# Redesigning a nanobody against a class I SAM-dependent methyltransferase

The target, a class I SAM-dependent methyltransferase: MFSAFRKYLLIPRLIRLSSAAPKDPRTAWDRFWGDIRSTGATGDVLWDSGSDHELNGYLPQMAQLDPSLPVVDVGCGNGSFTRLLAKHFPHALGLDYSANAVERARQESAGTTTASYAVCDMTAPDAAQTVATALEAAGWTGDANIFIRGVLHVLDRSGRAALAANLLPVVGTRGGVFLTETNFPGTPVDYVSHLGATRSSIPAPLEWAIRGLPMPGRFGAAQRAKAFAAADWNLIVEGSASIETRPLSNPSTPDLIPGYFALLRARQR

The starting nanobody, numbered sequentially along its chain: QVQLVETGGGLVQPGGSLRLSCTASGFTGIIRWMTWYRQAPGKQRELVAVIIVRANYTNYTDSVRGRFTISRDNTKNMVYLQMNSLKPEDTAVYYCNVNGSSSWGQGTQVTVSS

Co-folded model of the target and the binder:
Amino acid sequence: MFSAFRKYLLIPRLIRLSSAAPKDPRTAWDRFWGDIRSTGATGDVLWDSGSDHELNGYLPQMAQLDPSLPVVDVGCGNGSFTRLLAKHFPHALGLDYSANAVERARQESAGTTTASYAVCDMTAPDAAQTVATALEAAGWTGDANIFIRGVLHVLDRSGRAALAANLLPVVGTRGGVFLTETNFPGTPVDYVSHLGATRSSIPAPLEWAIRGLPMPGRFGAAQRAKAFAAADWNLIVEGSASIETRPLSNPSTPDLIPGYFALLRARQR
Amino acid sequence: QVQLVETGGGLVQPGGSLRLSCTASGFTGIIRWMTWYRQAPGKQRELVAVIIVRANYTNYTDSVRGRFTISRDNTKNMVYLQMNSLKPEDTAVYYCNVNGSSSWGQGTQVTVSS
């Protein structure tokens, strides 16, 4: 295997592809969702495997969440996990700051009466109000559970801290946060090579993400501890996760990205 | 049942300062966040500042960041808005809110006029 040296031959191509992405992350994500033609195992969205296998793997860790509370899916995208969560909680509220993502999530979820969606930037000053309003519209007041998949690793330090602070009024004393994030140990070149990129060939959903979006960051235990400060949050459990992509190399098998999960509750005072 | 009373508004020259106060009474639950909003004539009510009580975390809309400071008195269910470097575009009726409640006070008028 010549992968260590040959992967650096990707750098000029990655720079060229990523140079077209909007610098503002909100603009980049909204454009990305506006341009998607299809979703699921054969669609344009890299992180939409079209299966429930990943969520089913989290259920033992999520068992400590109160199942009588609604769940808020932060960064819901097209709603694929929101619809899965709606099978395990009495209501699932999907949030995304891309209006295009929310519109697609609503369209794809028309048959799921226990799912609803709202445009919300969880880092914004109005986040707590927006979540409260959206839950009330679905008939829910009080505490909620939080599910986060693939959001924190693309936020900077201040965005992560803002998100964590805004979740406190949502979870209250009864709710909890389950998060799962990509935590790839290598460079961006290592990441795309892991997903099958070579100097001559990049899988189409991966190329689409590179063209439209900023490269992902890392989110592990150190980043979780900084964002979810111990003064406000109690860590229940953490560990390694496997984040599914849609199938890339084998049409019947999702590819996997190394990840990190944690379960947290607001510290009681 | 929830009653909100805003005070501290007035007429001030550009560059001046005001400190708004809000008292919440009749609230029976746990206060989780408090906000200041403002509404200029003919415009929608807009968020100005928020404090997340548990984390003592504050955030602001961009137009006031660095000039306004939200704070609270934990013992008195009071929230304050210190407004510095006031501009004519800050002219509005200012309202406080608790937990996104549908209850509103009468507000306090802030007028910044040359």

All structures and effects on binding described here came from computer prediction, not from laboratory measurement.

## Round 1: V50L+A55I+N59Y

V50L+A55I+N59Y, all in the nanobody's CDR2, ranked far lower than the start, which remained the working design. V50 and N59 had rested against the target's P125, while A55 grazed its L168 and D232. The variant could not be placed reliably on the target. All three side chains grew, so crowding was a possible cause.

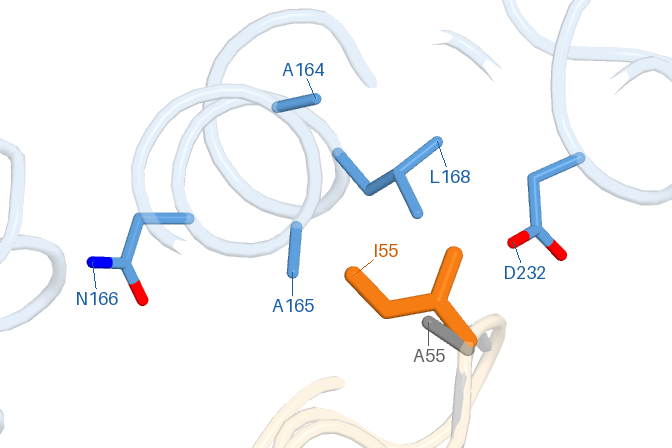
A55I overlaid on the earlier pose near target A165, L168 and D232, with the old side chain gray, the new one orange and target residues blue. Each close-up shows one of several predicted models, with close polar atoms joined by dashes; some don't hold up in repeat predictions, and the text doesn't count them.

## Round 2: G100A

G100A, in CDR3, gave a better predicted binder and became the working design. Glycine had only brushed the target's Q129, whereas alanine lightly touched both Q129 and A132. The added methyl group may have fitted against this helix or steadied the nanobody's loop.

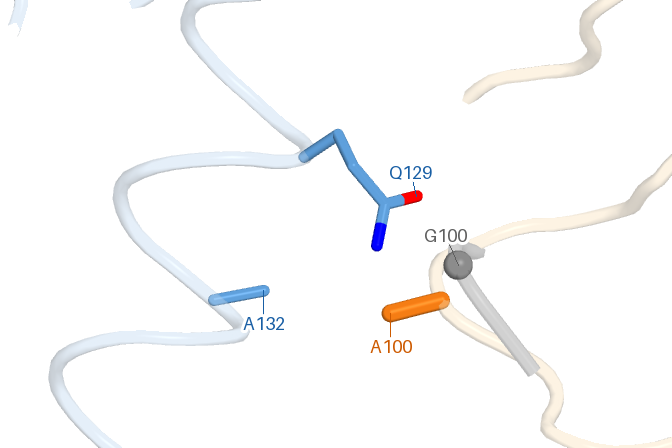
G100A beside target Q129 and A132.

## Round 3: R54I

R54I, in CDR2, sharply diminished predicted binding and was dropped. Although close to the target's similarly charged R269, the arginine had formed a hydrogen bond with the backbone of target R267. Isoleucine cannot make that bond, which may be why no convincing complex emerged in this sequence background.

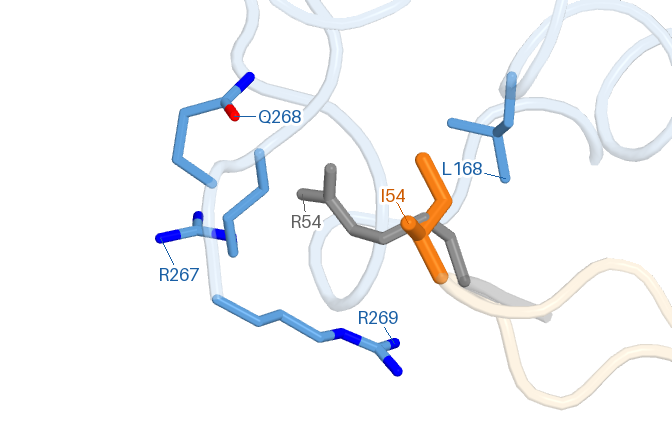
R54I near target L168, R267 and R269.

## Round 4: W33L+R54D

W33L+R54D badly underperformed the working design in silico. W33, in CDR1, had lain across the target's A128, Q129, A132 and P169, and R54 had bonded to its R267 backbone. The variant's position was uncertain. Leucine offers less surface and aspartate lacks arginine's reach, so either substitution could have been responsible.

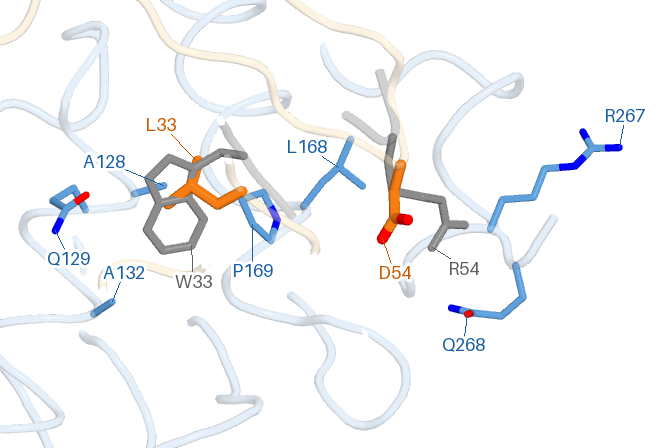
W33L+R54D with target A128, Q129, A132, P169 and R267.

## Round 5: R54N+Y57V+A100Y

R54N+Y57V+A100Y was a much poorer predicted binder and was set aside. It shortened the side chain reaching target R267, removed the CDR2 ring lying on target A162 and A165, and added bulk near target Q129 and A132. Without a trustworthy complex, these effects could not be separated.

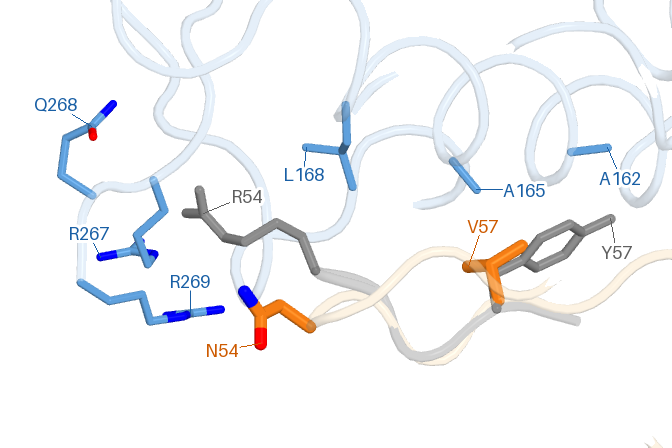
R54N+Y57V overlaid on the earlier pose near target A162, A165 and R267.

## Round 6: R32K+A55G+Y57F

With R32K+A55G+Y57F, predicted binding fell steeply, so the working design stood. R32, in CDR1, had formed a salt bridge with the target's D143, while leaning on its P169 and hydrogen bonding to that proline's backbone. Lysine kept the charge, and the other substitutions removed only a methyl and a hydroxyl, yet no dependable binding mode remained. The contacts did not reveal why.

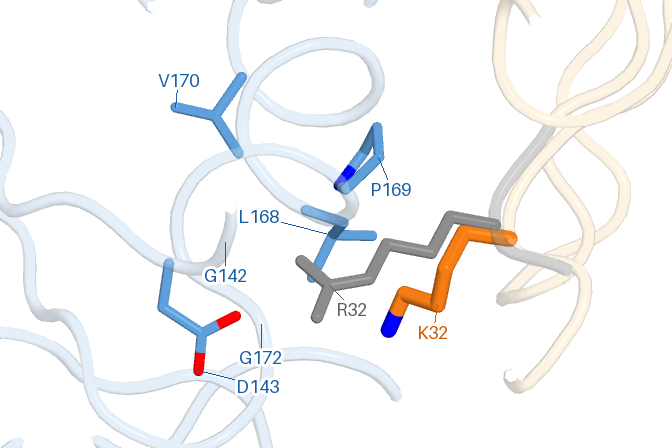
R32K overlaid on the earlier pose beside target D143 and P169.

## Round 7: A100S

A100S ranked far lower, and alanine stayed. The nanobody adopted a different pose, in which residue 100 left the target's Q129 and A132 for its S240 and A241. A polar hydroxyl may have suited the original spot poorly, though the light contacts there hardly explained so large a shift.

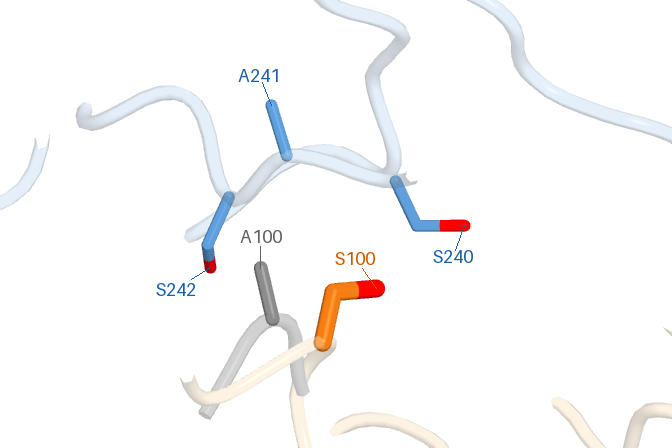
A100S near target S240 and A241, with the old binder overlaid on the new pose.

## Round 8: R32Y+Y57M+N59L

R32Y+Y57M+N59L greatly underperformed in silico and was discarded. The variant had no reliable placement. Tyrosine could not reproduce the salt bridge to target D143, a plausible cost, but the side chains facing target A162, A165 and P125 had changed too.

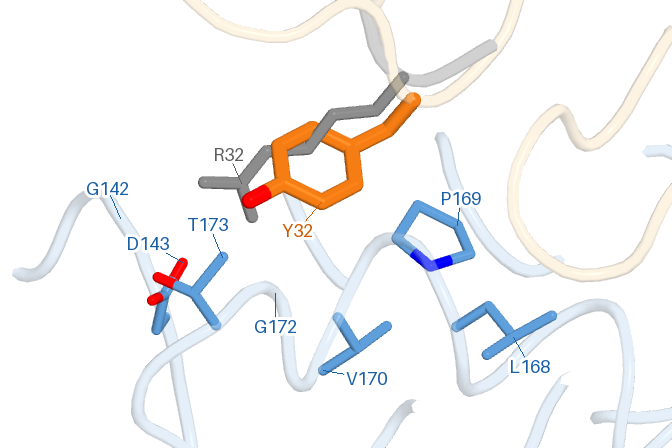
R32Y overlaid on the earlier pose near target D143, P169 and G172.

## Round 9: R32K+S102K

R32K+S102K was predicted to boost binding and joined G100A in the working design. K32 preserved arginine's salt bridge to target D143, along with its packing and backbone hydrogen bond at target P169. In CDR3, where S102 had made no lasting contact, K102 formed a salt bridge with the target's E136. That new charge pair was the likeliest source of the gain, although neither substitution was tried alone.

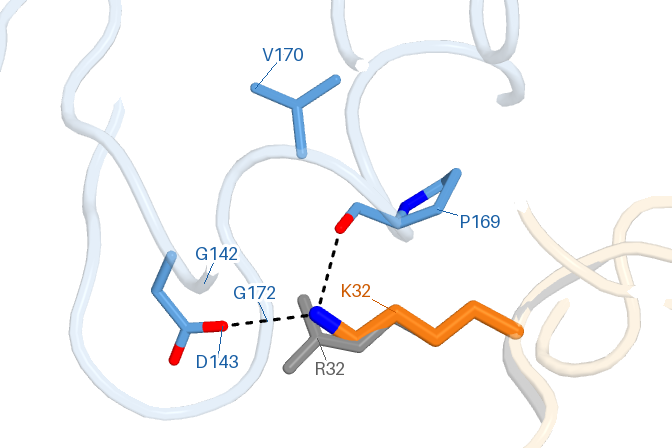
R32K beside target D143 and P169.

## Round 10: I30P+W33Y+K102S

I30P+W33Y+K102S made a far poorer predicted binder and was not kept. Y33 still met the target's A128 and P169 but lost its Q129 and A132, and serine gave up the salt bridge to its E136. Residue 30, in CDR1, had no consistent contact before or after.

Elsewhere, R54 stopped packing against target L168. The framework's Y37 gained a hydrogen bond and packing with target Q129, and A100 settled against it too, but these apparently fell short of covering the losses.

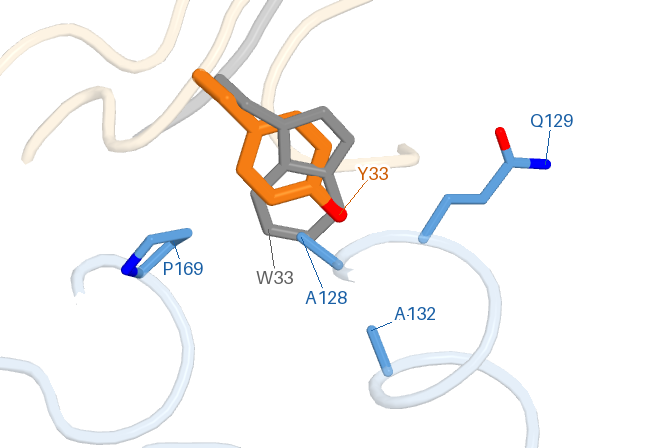
W33Y among target A128, Q129, A132 and P169.

## Round 11: R54G+Y57H

R54G+Y57H ranked far below the working design. Glycine removed the side chain that had engaged the target's L168 and R267, while histidine offered a smaller, more polar ring to its A162 and A165. Lost nonpolar contact might explain why no credible complex was found.

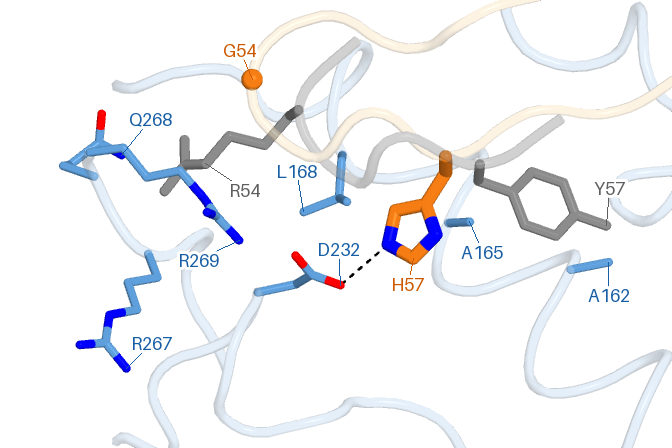
R54G+Y57H with target A162, A165, L168 and R267.

## Round 12: Y57D

Y57D alone was predicted to diminish binding severely, so tyrosine stayed. Its ring had covered the target's A162 and A165, whose methyl groups offer nothing to a charged side chain. The variant had no settled pose, consistent with this helical patch preferring a broad, largely nonpolar partner.

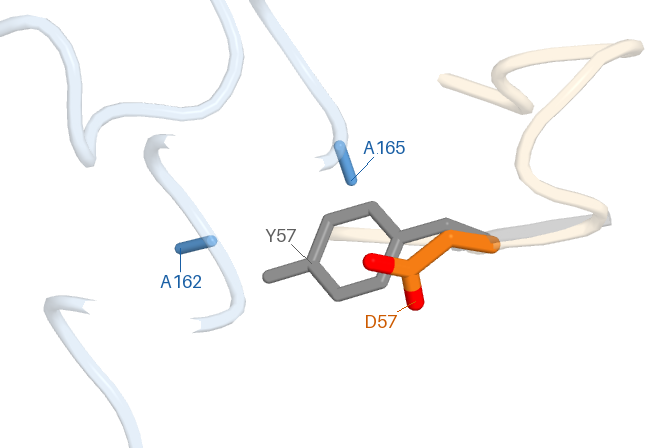
Y57D overlaid on the earlier pose beside target A162 and A165.

## Round 13: I30P+R54I+N59D

I30P+R54I+N59D outperformed the working design in silico and replaced it. I54 still pressed against the target's L168, losing the hydrogen bond to its R267 but also the like-charge pairing with its R269. D59 lay against target P125 as asparagine had, and P30 made no regular contact. The nanobody's Y37 gained a hydrogen bond to target Q129, as it had in round 10, which also included I30P.

R54I alone had ranked far lower in round 3. Perhaps its new companions, or the lysines adopted since, made the R267 bond dispensable. No single substitution could take the credit.

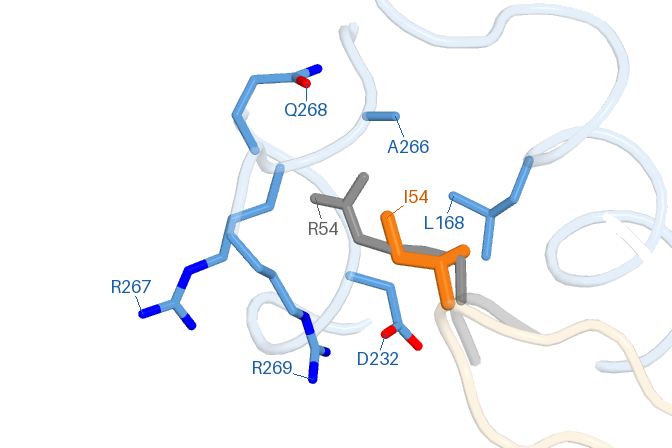
R54I with target L168, D232, R267 and R269.

## Round 14: I52W

I52W, in CDR2, produced a much poorer predicted binder and was rejected. Isoleucine had nestled against the target's P169, which the nanobody's K32 and W33 also touched. Tryptophan was probably too large for that shared space, and the variant could not be positioned with confidence.

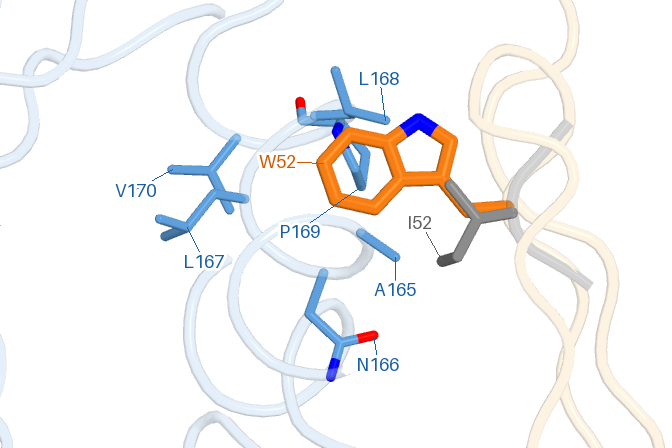
I52W overlaid on the earlier pose near target A165, L168 and P169.

## Round 15: W33D

W33D ranked far lower, leaving the working design unchanged. A short, charged side chain replaced the ring system spanning target A128, Q129, A132 and P169, and no reliable complex remained. This isolated change suggested that tryptophan's broad surface was central to the interface.

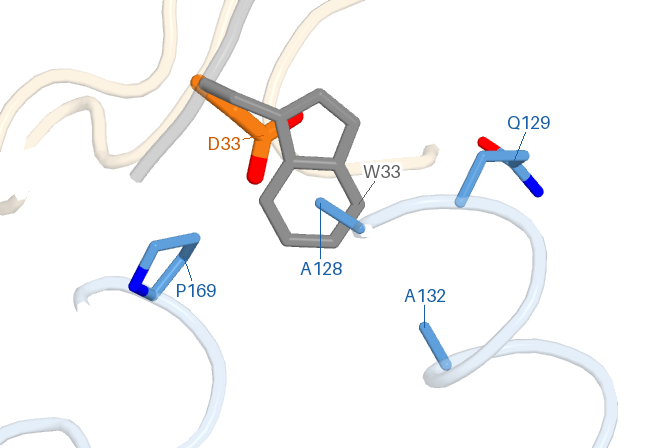
W33D overlaid on the earlier pose among target A128, Q129, A132 and P169.

## Round 16: W33Q+I52M+K102R

Predicted binding dropped heavily with W33Q+I52M+K102R, and none was carried forward. Arginine retained the charge that had paired with target E136, but two side chains against target P169 changed, and the pose became uncertain. Given round 15, losing tryptophan was the leading suspect.

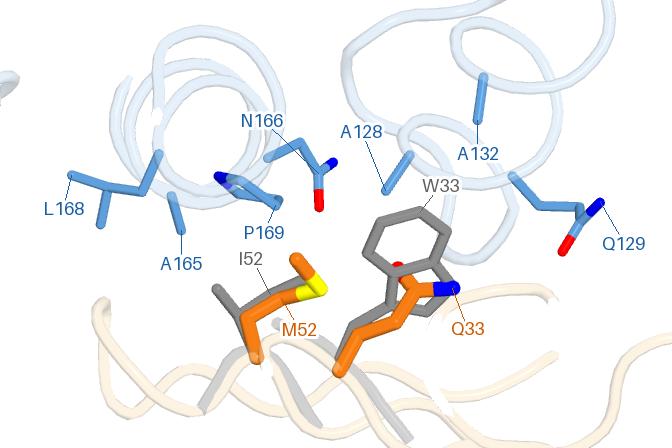
W33Q+I52M overlaid on the earlier pose near target Q129, A132 and P169.

## Round 17: V50I+A55N

V50I+A55N underperformed in silico by a wide margin and was dropped. It enlarged both the side chain against target P125 and the one skimming target L168 and D232, and yielded no clear binding mode. As in round 1, space may have been tight at one or both positions.

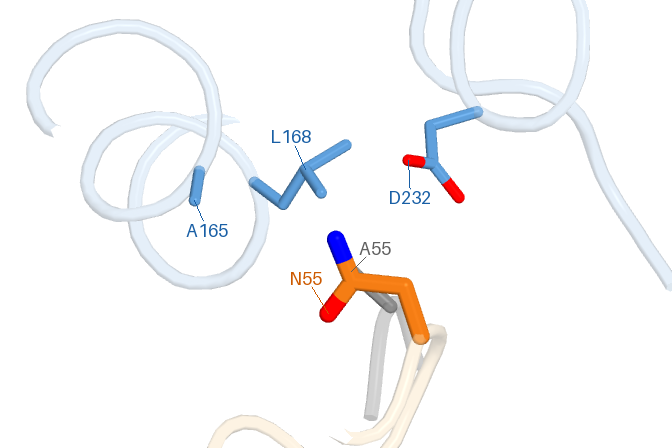
A55N overlaid on the earlier pose near target A165, L168 and D232.

## The resulting design: I30P+R32K+R54I+N59D+G100A+S102K

The working design from round 13 was the best overall. It ranked far higher than the start, and its interface was predicted with confidence.

Its sequence: QVQLVETGGGLVQPGGSLRLSCTASGFTGPIKWMTWYRQAPGKQRELVAVIIVIANYTDYTDSVRGRFTISRDNTKNMVYLQMNSLKPEDTAVYYCNVNASKSWGQGTQVTVSS

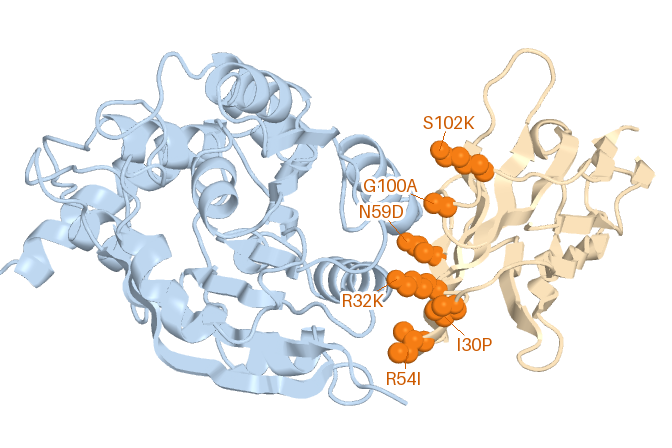
The whole final complex, with the target pale blue, the nanobody pale orange and side chains that differ from the start as orange spheres.

## What this target wants from a binder

The predictions favored a largely nonpolar core: a broad W33 across the target's A128, Q129, A132 and P169, an aliphatic I52 against its P169, and an aromatic Y57 over its A162 and A165. The nanobody's L47, V50 and D59 met the target loop around P125, and Y37 hydrogen bonded to target Q129.

Around that core, they favored lysines at 32 and 102, facing the target's D143 and E136, and alanine over glycine or serine at 100. Isoleucine at 54 suited target L168, but only alongside other substitutions.

The predictions argued against replacing W33 or Y57, especially with aspartate, and against tryptophan at 52 or enlarging 50 and 55 together.